Designing a nanobody against the Arabidopsis protein At3g17800

The target was the chloroplastic UV-B-induced protein At3g17800 from Arabidopsis thaliana.

Target sequence: ASSASNDASSGSSPKPIAPLQLQSPAGQFLSQILVSHPHLVPAAVEQQLEQLQTDRDSQGQNKDSASVPGTDIVLYRRIAELKENERRRTLEEILYALVVQKFMEANVSLVPSVSPSSDPSGRVDTWPTKVEKLERLHSPEMYEMIHNHLALILGSRMGDLNSVAQISKLRVGQVYAASVMYGYFLKRVDQRFQLEKTMKILPGGSDESKTSVEQAEGTATYQAAVSSHPEVGAFAGGVSAKGFGSEIKPSRLRSYVMSFDAETLQRYATIRSREAVGIIEKHTEALFGKPEIVITPEGTVDSSKDEQIKISFGGMKRLVLEAVTFGSFLWDVESHVDARYHFVLN

Starting nanobody, numbered sequentially rather than by an antibody scheme: EVQLVESGGGLVKPGGSLRLSCAASGFTFSSYAAAWFRQAPGKEREFVSGISSGGSTTYADSVKGRFTISRDNAKNSLYLQMNSLRAEDTAVYYCAAYKLGYWSRYDYWGQGTLVTVSS

Here is the predicted structure of the unmutated complex.
């Protein structure tokens, strides 16, 4: 009988390596490999993608239910829907497993949940506040944009990370989700920027960052990204673009984005696949819980029972950096998977 | 495309009953809160009853005890059982759906169905 490390495990029970529990057969298999032999996850994913391709090829040859007289077309449609839903879930979980594996390679533990712990302070942020590993995962140009994102969220408290705030859990979840989407956008833009920089075809002046004009334009670029995700503006009190520019530093990536026409910017601000959107939703709900809406006796829509959490600004910074990194990895993983098993429709 | 289509309205005598239905399509109804509103001629639209995605119900004081809201997520449907109807219940009844998510909220409304309570 083992005395078994009671003191080591009681305050931080060994929970899943990520908030979202995978439910598909492929996802459960990949979860086991993530725990035991994470370096094998990419090979296991290749096997799963080959199976999906084989299934799709077989499906295409056996599909024509319209040619079977007397067949219940409602039944065939339901079967096709079930297979499509299963494929979608499998792809979502493959994407998630690969993102989790990238965090493991970086030696960064994902926050498993945002809930009160046995911590005497009552704070939810029991995770380490050292963020150097997360900061180093991004190109210098991308990090310039991430820094400005943090400045808009945290404001003057960028220098006071030990302060604690009592904030709506819903609001923090909204900032997290918006930060995931922003990281996806930034990685997509950064990859294009780095390619054009290497090929020496950058638009003139994009490689240089100077002057208040670039600072003002950087704010406009951030505002365009925030317009896709208004929750970020709501968290900051809606004033982030208005008169807050003193914390916004010049950025080469910002200058580059300002060269995009509106159509290109909108395309880059959009998550490409339904599966990636689905994983962002499921991951965020697993981390913060499913949001509840309450309809009041007056008929107004309220955003839940005002659940509040205590979180330090350092903890908040760590959470936002994780979110941006998650989005960045998701872009890479989605692109990688789509190259091997085409699923992105536009 | 998103649609909410109400049905079941009609003419009924005071004290009678009607059951309204709302069929939802084009979105995952089970993840939405839903509600009934009504609008009598010359008056503002008013809340009647609501039901959360988890099934918790809320009623305006004027209908409490007489109306019952329910949902059937398998059929993507919302219902309002109206008993002990009164002349002041005469209105066009609207179905609505609401979602609060981490990045967006969607509000959808039906076209309405007329309920007339008259002797």
């Amino acid at each position: 009988a083992s005395s078994a490390s009671n003191d080591a495990s009681s305050g931080s029970s060994p929970k899943p390596i990520a908030p979202l529990q995978l439910q598909s057969p492929a996802g459960q298999f990949l979860s086991q490999i993530l725990v035991s032999h994470p370096h094998l996850v990419p090979a296991a994913v290749e096997q799963q993608l080959e199976q999906l391709q084989t299934d799709r090829d077989s499906q295409g040859q056996n599909k024509d239910s319209a040619s079977v007289p007397g067949t219940d077309i409602v039944l065939y449609r339901r079967i096709a829907e079930l297979k499509e839903n299963e494929r979608r879930r499998t792809l979502e979980e493959i994407l998630y497993a690969l993102v989790v594996q990238k965090f493991m390679e970086a030696n960064v533990s994902l926050v498993p949940s945002v809930s009160p712990s046995s911590d005497p302070s009552g704070r939810v942020d029991t995770w380490p506040t050292k963020v150097e590993k997360l900061e180093r995962l991004h190109s210098p140009e991308m990090y310039e944009m991430i820094h400005n994102h943090l400045a808009l969220i945290l404001g003057s408290r960028m220098g006071d990370l030990n302060s604690v705030a009592q904030i709506s859990k819903l609001r923090v979840g909204q900032v997290y989700a918006a930060s995931v989407m922003y990281g996806y956008f930034l990685k997509r833009v950064d990859q294009r920027f780095q390619l054009e920089k290497t090929m020496k075809i950058l638009p003139g002046g994009s490689d240089e960052s100077k002057t208040s004009v670039e600072q003002a334009e950087g704010t406009a670029t951030y505002q365009a990204a925030v317009s896709s995700h208004p929750e970020v503006g709501a968290f900051a009190g809606g004033v982030s673009a208005k008169g807050f520019g003193s914390e916004i530093k010049p950025s080469r990536l910002r200058s580059y984005v300002m060269s995009f026409d509106a159509e290109t910017l909108q395309r880059y601000a959009t998550i490409r696949s339904r599966e990636a959107v689905g994983i962002i939703e499921k991951h965020t709900e697993a981390l913060f819980g499913k949001p509840e809406i309450v309809i009041t006796p007056e008929g107004t829509v309220d955003s839940s029972k005002d659940e509040q959490i205590k979180i330090s600004f350092g903890g908040m910074k760590r959470l936002v950096l994780e979110a941006v990194t998650f989005g960045s990895f998701l872009w890479d993983v989605e692109s990688h998977v789509d190259a091997r098993y085409h699923f992105v429709l536009n | 495309e998103v649609q909410l289509v109400e049905s079941g309205g009609g003419l009924v005598k005071p004290g009678g009953s009607l059951r309204l239905s709302c069929a939802a399509s084009g979105f995952t109804f089970s993840s939405y809160a839903a509600a009934w509103f009504r609008q009598a001629p010359g008056k503002e639209r008013e809340f009647v009853s609501g039901i959360s995605s988890g099934g918790s119900t809320t009623y305006a004081d004027s209908v409490k005890g007489r109306f019952t809201i329910s949902r059937d997520n398998a059929k993507n449907s919302l219902y309002l059982q109206m008993n002990s109807l009164r002349a002041e219940d005469t209105a066009v009844y609207y179905c609505a759906a609401y979602k609060l998510g981490y990045w967006s909220r969607y509000d959808y409304w039906g076209q309405g169905t007329l309920v007339t309570v008259s002797s």

Every structure and binding outcome described here was predicted by computation, not measured.

The first mutant combined G50L, Y102H, W103K and R105W, and was predicted to bind worse than the starting design, which remained the incumbent. In the binder's CDR3 loop, Y102 had nestled among target residues including L170, F288 and P291, while W103 had covered the target's M181, V277 and I280. The mutant could not be placed reliably, perhaps because smaller or charged side chains suited these largely nonpolar surfaces poorly.

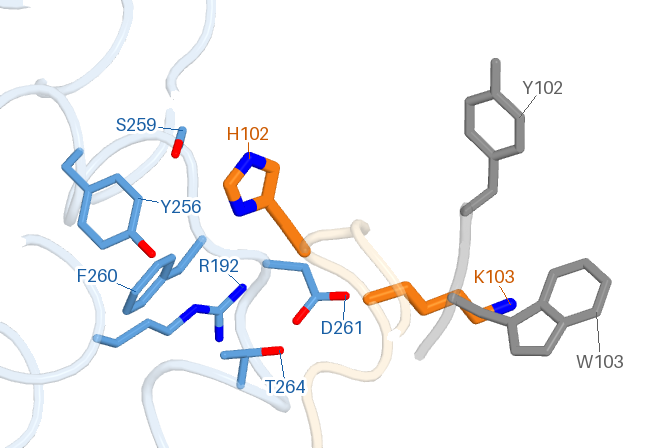
Y102H and W103K near target R192, Y256 and F260, with the old binder overlaid on the new pose (old side chains gray, new ones orange, target residues blue). Only one of the repeated predictions is pictured each time, with dashes for its possible hydrogen bonds; only those that persist from model to model count as bonds in the text.

Together, S31D, G50A, W103L, R105T and Y108S were predicted to stabilize the complex greatly, and this mutant became the incumbent. Binder D31 formed a salt bridge with target K290, A50 and T105 met target I295 and V301 respectively, and L103 stayed on the tryptophan's patch, exchanging target V277 for A177. The binder's unchanged K99 also paired with target E285, while position 108 stayed out of contact. Charge pairing and nonpolar packing may both have contributed.

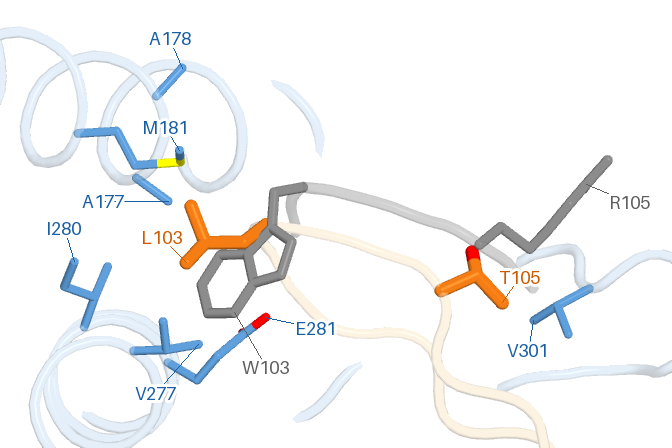
W103L and R105T with target A177, M181, I280 and V301.

The combination of T28D, A50G and S108H was predicted to be neutral and was not kept. Binder positions 28 and 108 made no lasting contact before or after. Glycine gave up the alanine's contact with target I295, suggesting that this methyl group mattered little.

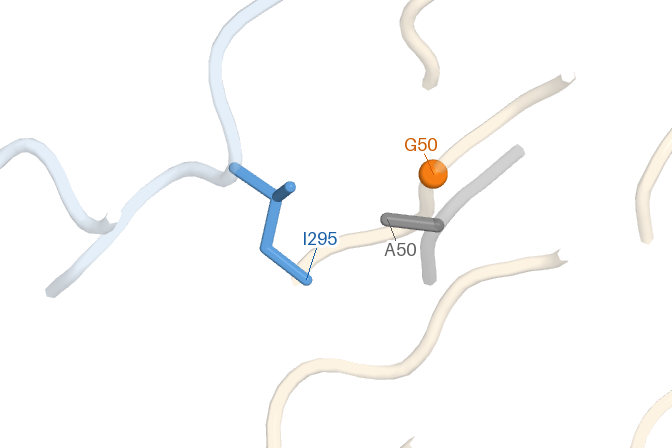
A50G beside target I295.

A mutant carrying A34I, Y102L and L103V was strongly disfavored by the calculation and was dropped. Binder A34 had only grazed target I295, but Y102 had packed broadly and hydrogen-bonded to the target backbone at F288 and G289. Leucine lacks tyrosine's ring and hydroxyl, and valine at 103 has a shorter reach than leucine. Either might have loosened the fit, though no dependable structure emerged to show it.

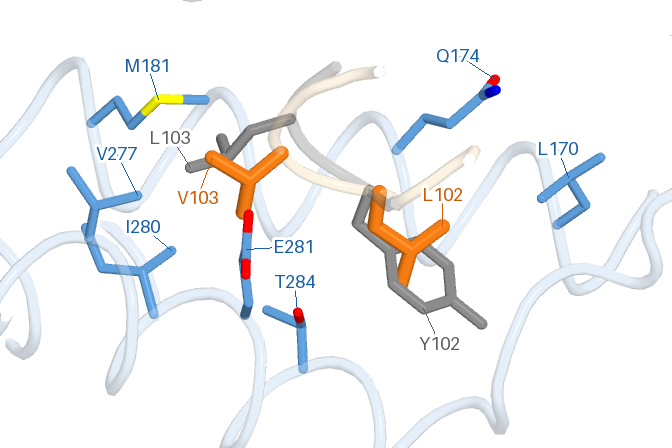
Y102L and L103V with target L170, Q174, M181 and I280.

With A35R, A50G, L103M and S108H, the nanobody was predicted to bind better, and all four changes were carried forward. Where alanine had scarcely reached the target, R35 lay against its I295 and hydrogen-bonded to its G299 backbone. Binder M103 traded target A177 for V277, and binder T58 regained a hydrogen bond to the target's I295 backbone. Since A50G and S108H had appeared in a neutral mutant, R35 or M103 seemed the likelier source of the gain.

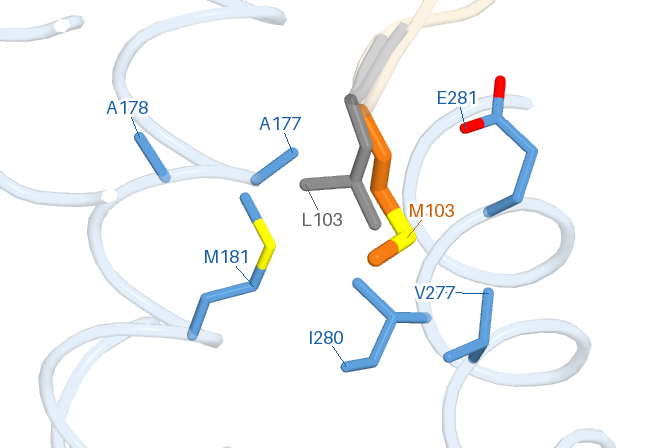
L103M with target A177, M181, V277 and I280.

The changes S52I, K99R, Y102R and M103H were predicted to destabilize the complex, so the incumbent stood. Binder I52 packed against target I295, and R99 added a salt bridge to target E281. However, R102 lost the tyrosine's packing with target E285 and F288, and H103 let go of target V277 and I280. The lost packing plausibly outweighed the additions.

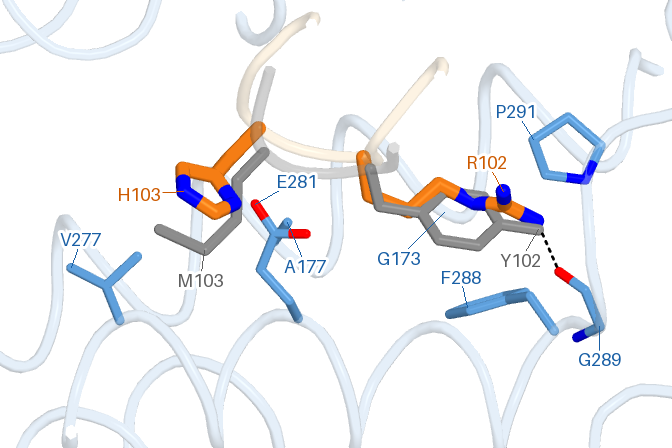
Y102R and M103H with target V277, E281, F288 and P291.

Pairing D31E with Y102R made the nanobody far less likely to bind, by the model, and neither change was retained. They altered both the partner of target K290 and the ring beside target F288, and no trustworthy pose resulted. Arginine at 102 had still docked in the previous mutant, so the size of this decline probably depended on the accompanying residues too.

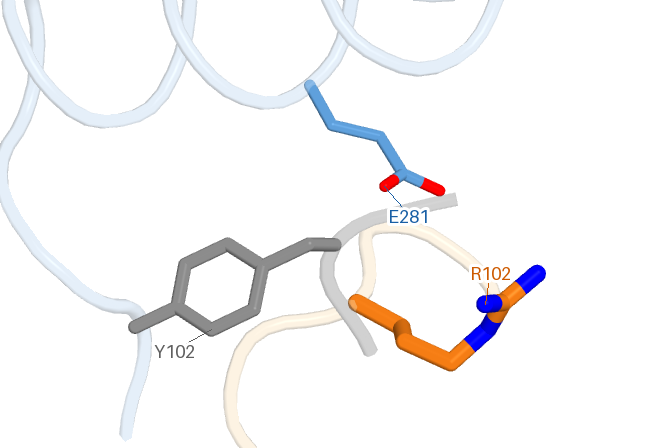
Y102R near target E281, with the old binder overlaid on the new pose.

Next came S52T, K99R, L100I and M103L, which the calculation slightly favored, giving a new incumbent. Binder T52 settled against target I295, and R99 bridged to both E281 and E285 of a target helix, as arginine's broad charged group allows. Meanwhile I100 lost target L170, and L103 recovered target A177 but ceased packing with V277 and E281. This mixture of gains and losses was consistent with a small net effect.

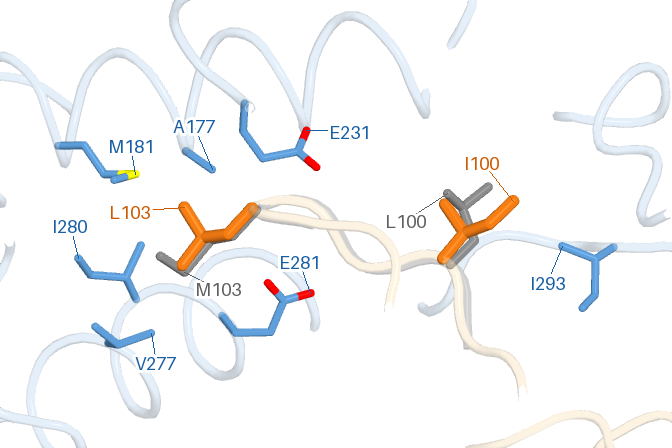
M103L and L100I with target A177, M181, I280 and I293.

The I100L and S104P mutant was predicted to be strongly deleterious and was set aside. Leucine at 100 touched target P291 and I293, as isoleucine had. Proline lost the serine's faint contact with target E281, and binder Y102 and L103 lost their backbone hydrogen bonds to that residue. Proline restricts the backbone and has no amide hydrogen, so it may have distorted the loop.

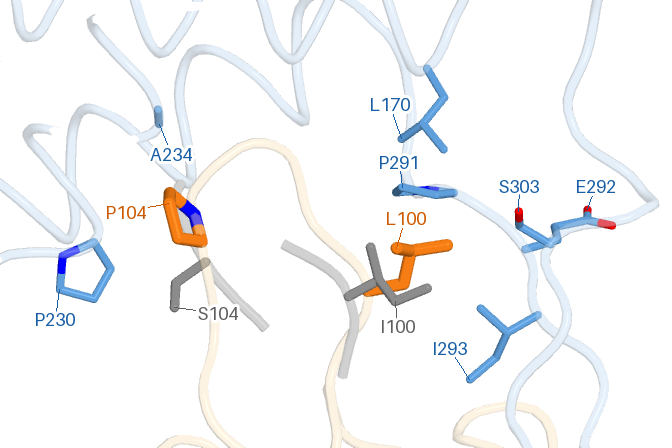
I100L and S104P with target L170, P291 and I293.

Combining I100L with T105V was predicted to be beneficial, and this mutant took over as incumbent. Binder L100 now reached target L170 as well as P291 and I293. Binder Y98 regained target I293, and Y106 hydrogen-bonded to target E281 as R99 released it. Position 105 had no persistent contact in either form. The result pointed to proline, rather than leucine, as the previous mutant's likely problem.

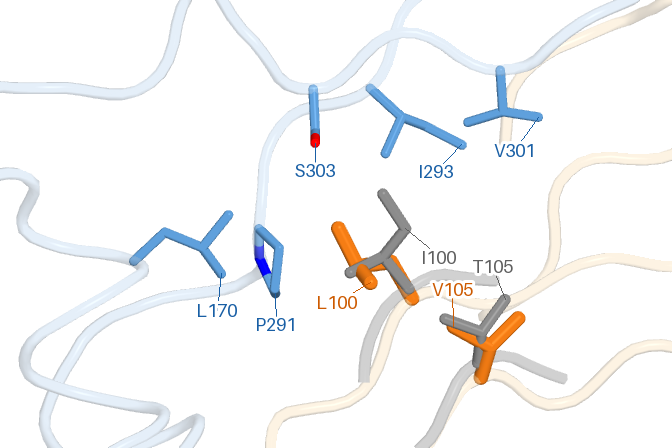
I100L and T105V with target L170, P291, I293 and V301.

Introducing A97T, G101T and V105T left predicted binding about the same, and the incumbent stayed. Binder positions 97 and 105 remained out of contact. T101 packed against and hydrogen-bonded to target E281, possibly compensating for the backbone bonds to that residue that binder Y102 and L103 lost.

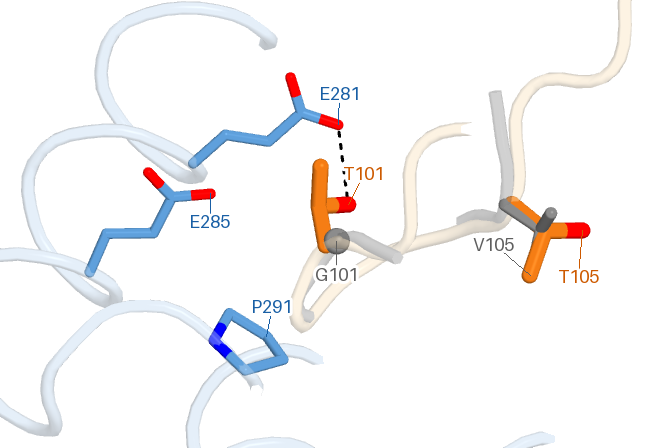
G101T and V105T with target E281, E285 and P291.

The mutant with T52Y and L103M was predicted to bind far worse and was discarded. Binder Y52 spread over target V294 and I295 and bonded to the latter's backbone, while binder T58 lost both its packing and its hydrogen bond there. M103 lacked the leucine's backbone bond to target E281. Methionine had been part of a favored mutant earlier, so crowding by the tyrosine was a plausible cause, though the two changes were not separated.

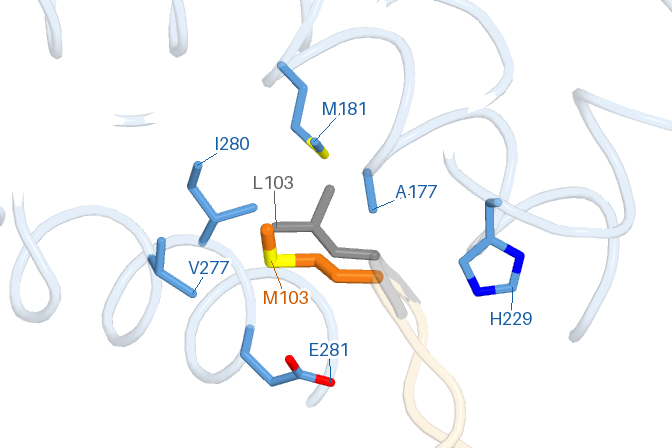
L103M with target M181, H229, V277 and E281.

For A97T, S104M and V105T, the calculation showed no real preference, and the incumbent was retained. Binder M104 only brushed target E281, where serine had made a backbone hydrogen bond, and neither threonine engaged the target. Serine therefore seemed dispensable at 104, supporting the idea that the earlier trouble there was particular to proline.

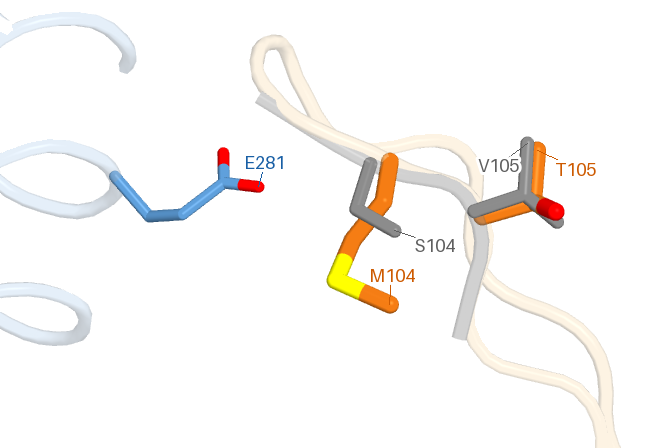
S104M and V105T with target E281.

The single change Y106F was predicted to be neutral and was not adopted. Removing the hydroxyl ended this binder residue's hydrogen bond and packing with target E281, so those contacts apparently added little.

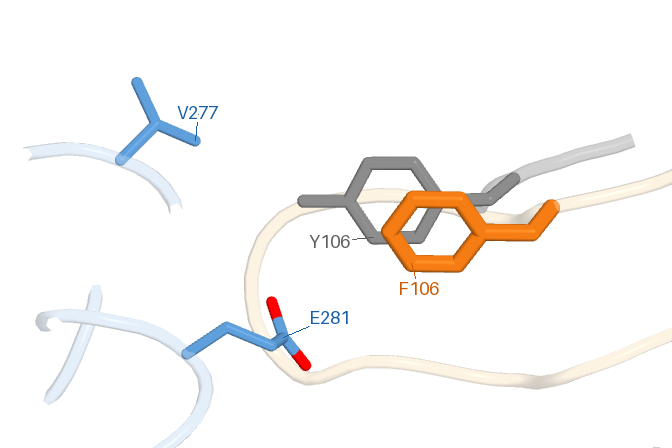
Y106F with target V277 and E281.

The best design was thus the incumbent established by I100L and T105V. It differed from the start by S31D, A35R, S52T, K99R, W103L, R105V and Y108H, and was predicted to bind far better, with a confidently modelled interface.

Final sequence: EVQLVESGGGLVKPGGSLRLSCAASGFTFSDYAARWFRQAPGKEREFVSGITSGGSTTYADSVKGRFTISRDNAKNSLYLQMNSLRAEDTAVYYCAAYRLGYLSVYDHWGQGTLVTVSS

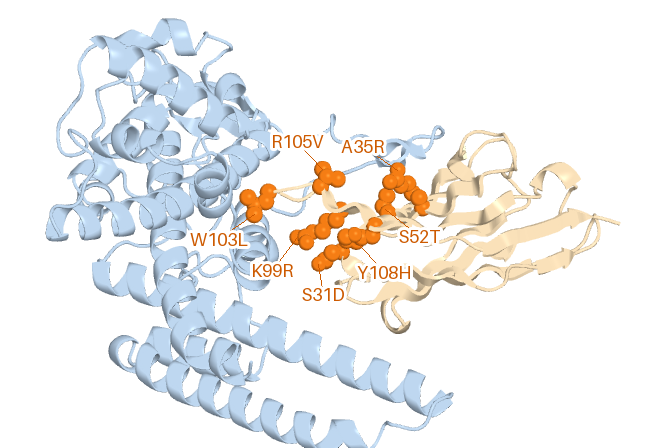
The whole final complex, with the target pale blue, the binder pale orange and side chains that differ from the start as orange spheres.

Overall, the predictions favored a CDR3 that covered the target's nonpolar surfaces: tyrosine at 102 against target L170, F288 and P291, leucine at 100 against target L170, P291 and I293, and leucine at 103 (or, in one setting, methionine) against target M181 and I280. Around this core, favored designs paired an acidic residue at binder 31 with target K290 and a basic one at 99 with target E285. They held the target stretch from I295 to G299 with binder R35, F47, T52 and T58. Binder positions 97, 105 and 108 appeared tolerant of modest changes, as did 106.

The calculation disfavored every mutant that replaced binder Y102, along with those carrying lysine, histidine or valine at 103, proline at 104 or tyrosine at 52. Each of these came with other changes, so they are best treated as likely liabilities rather than isolated causes.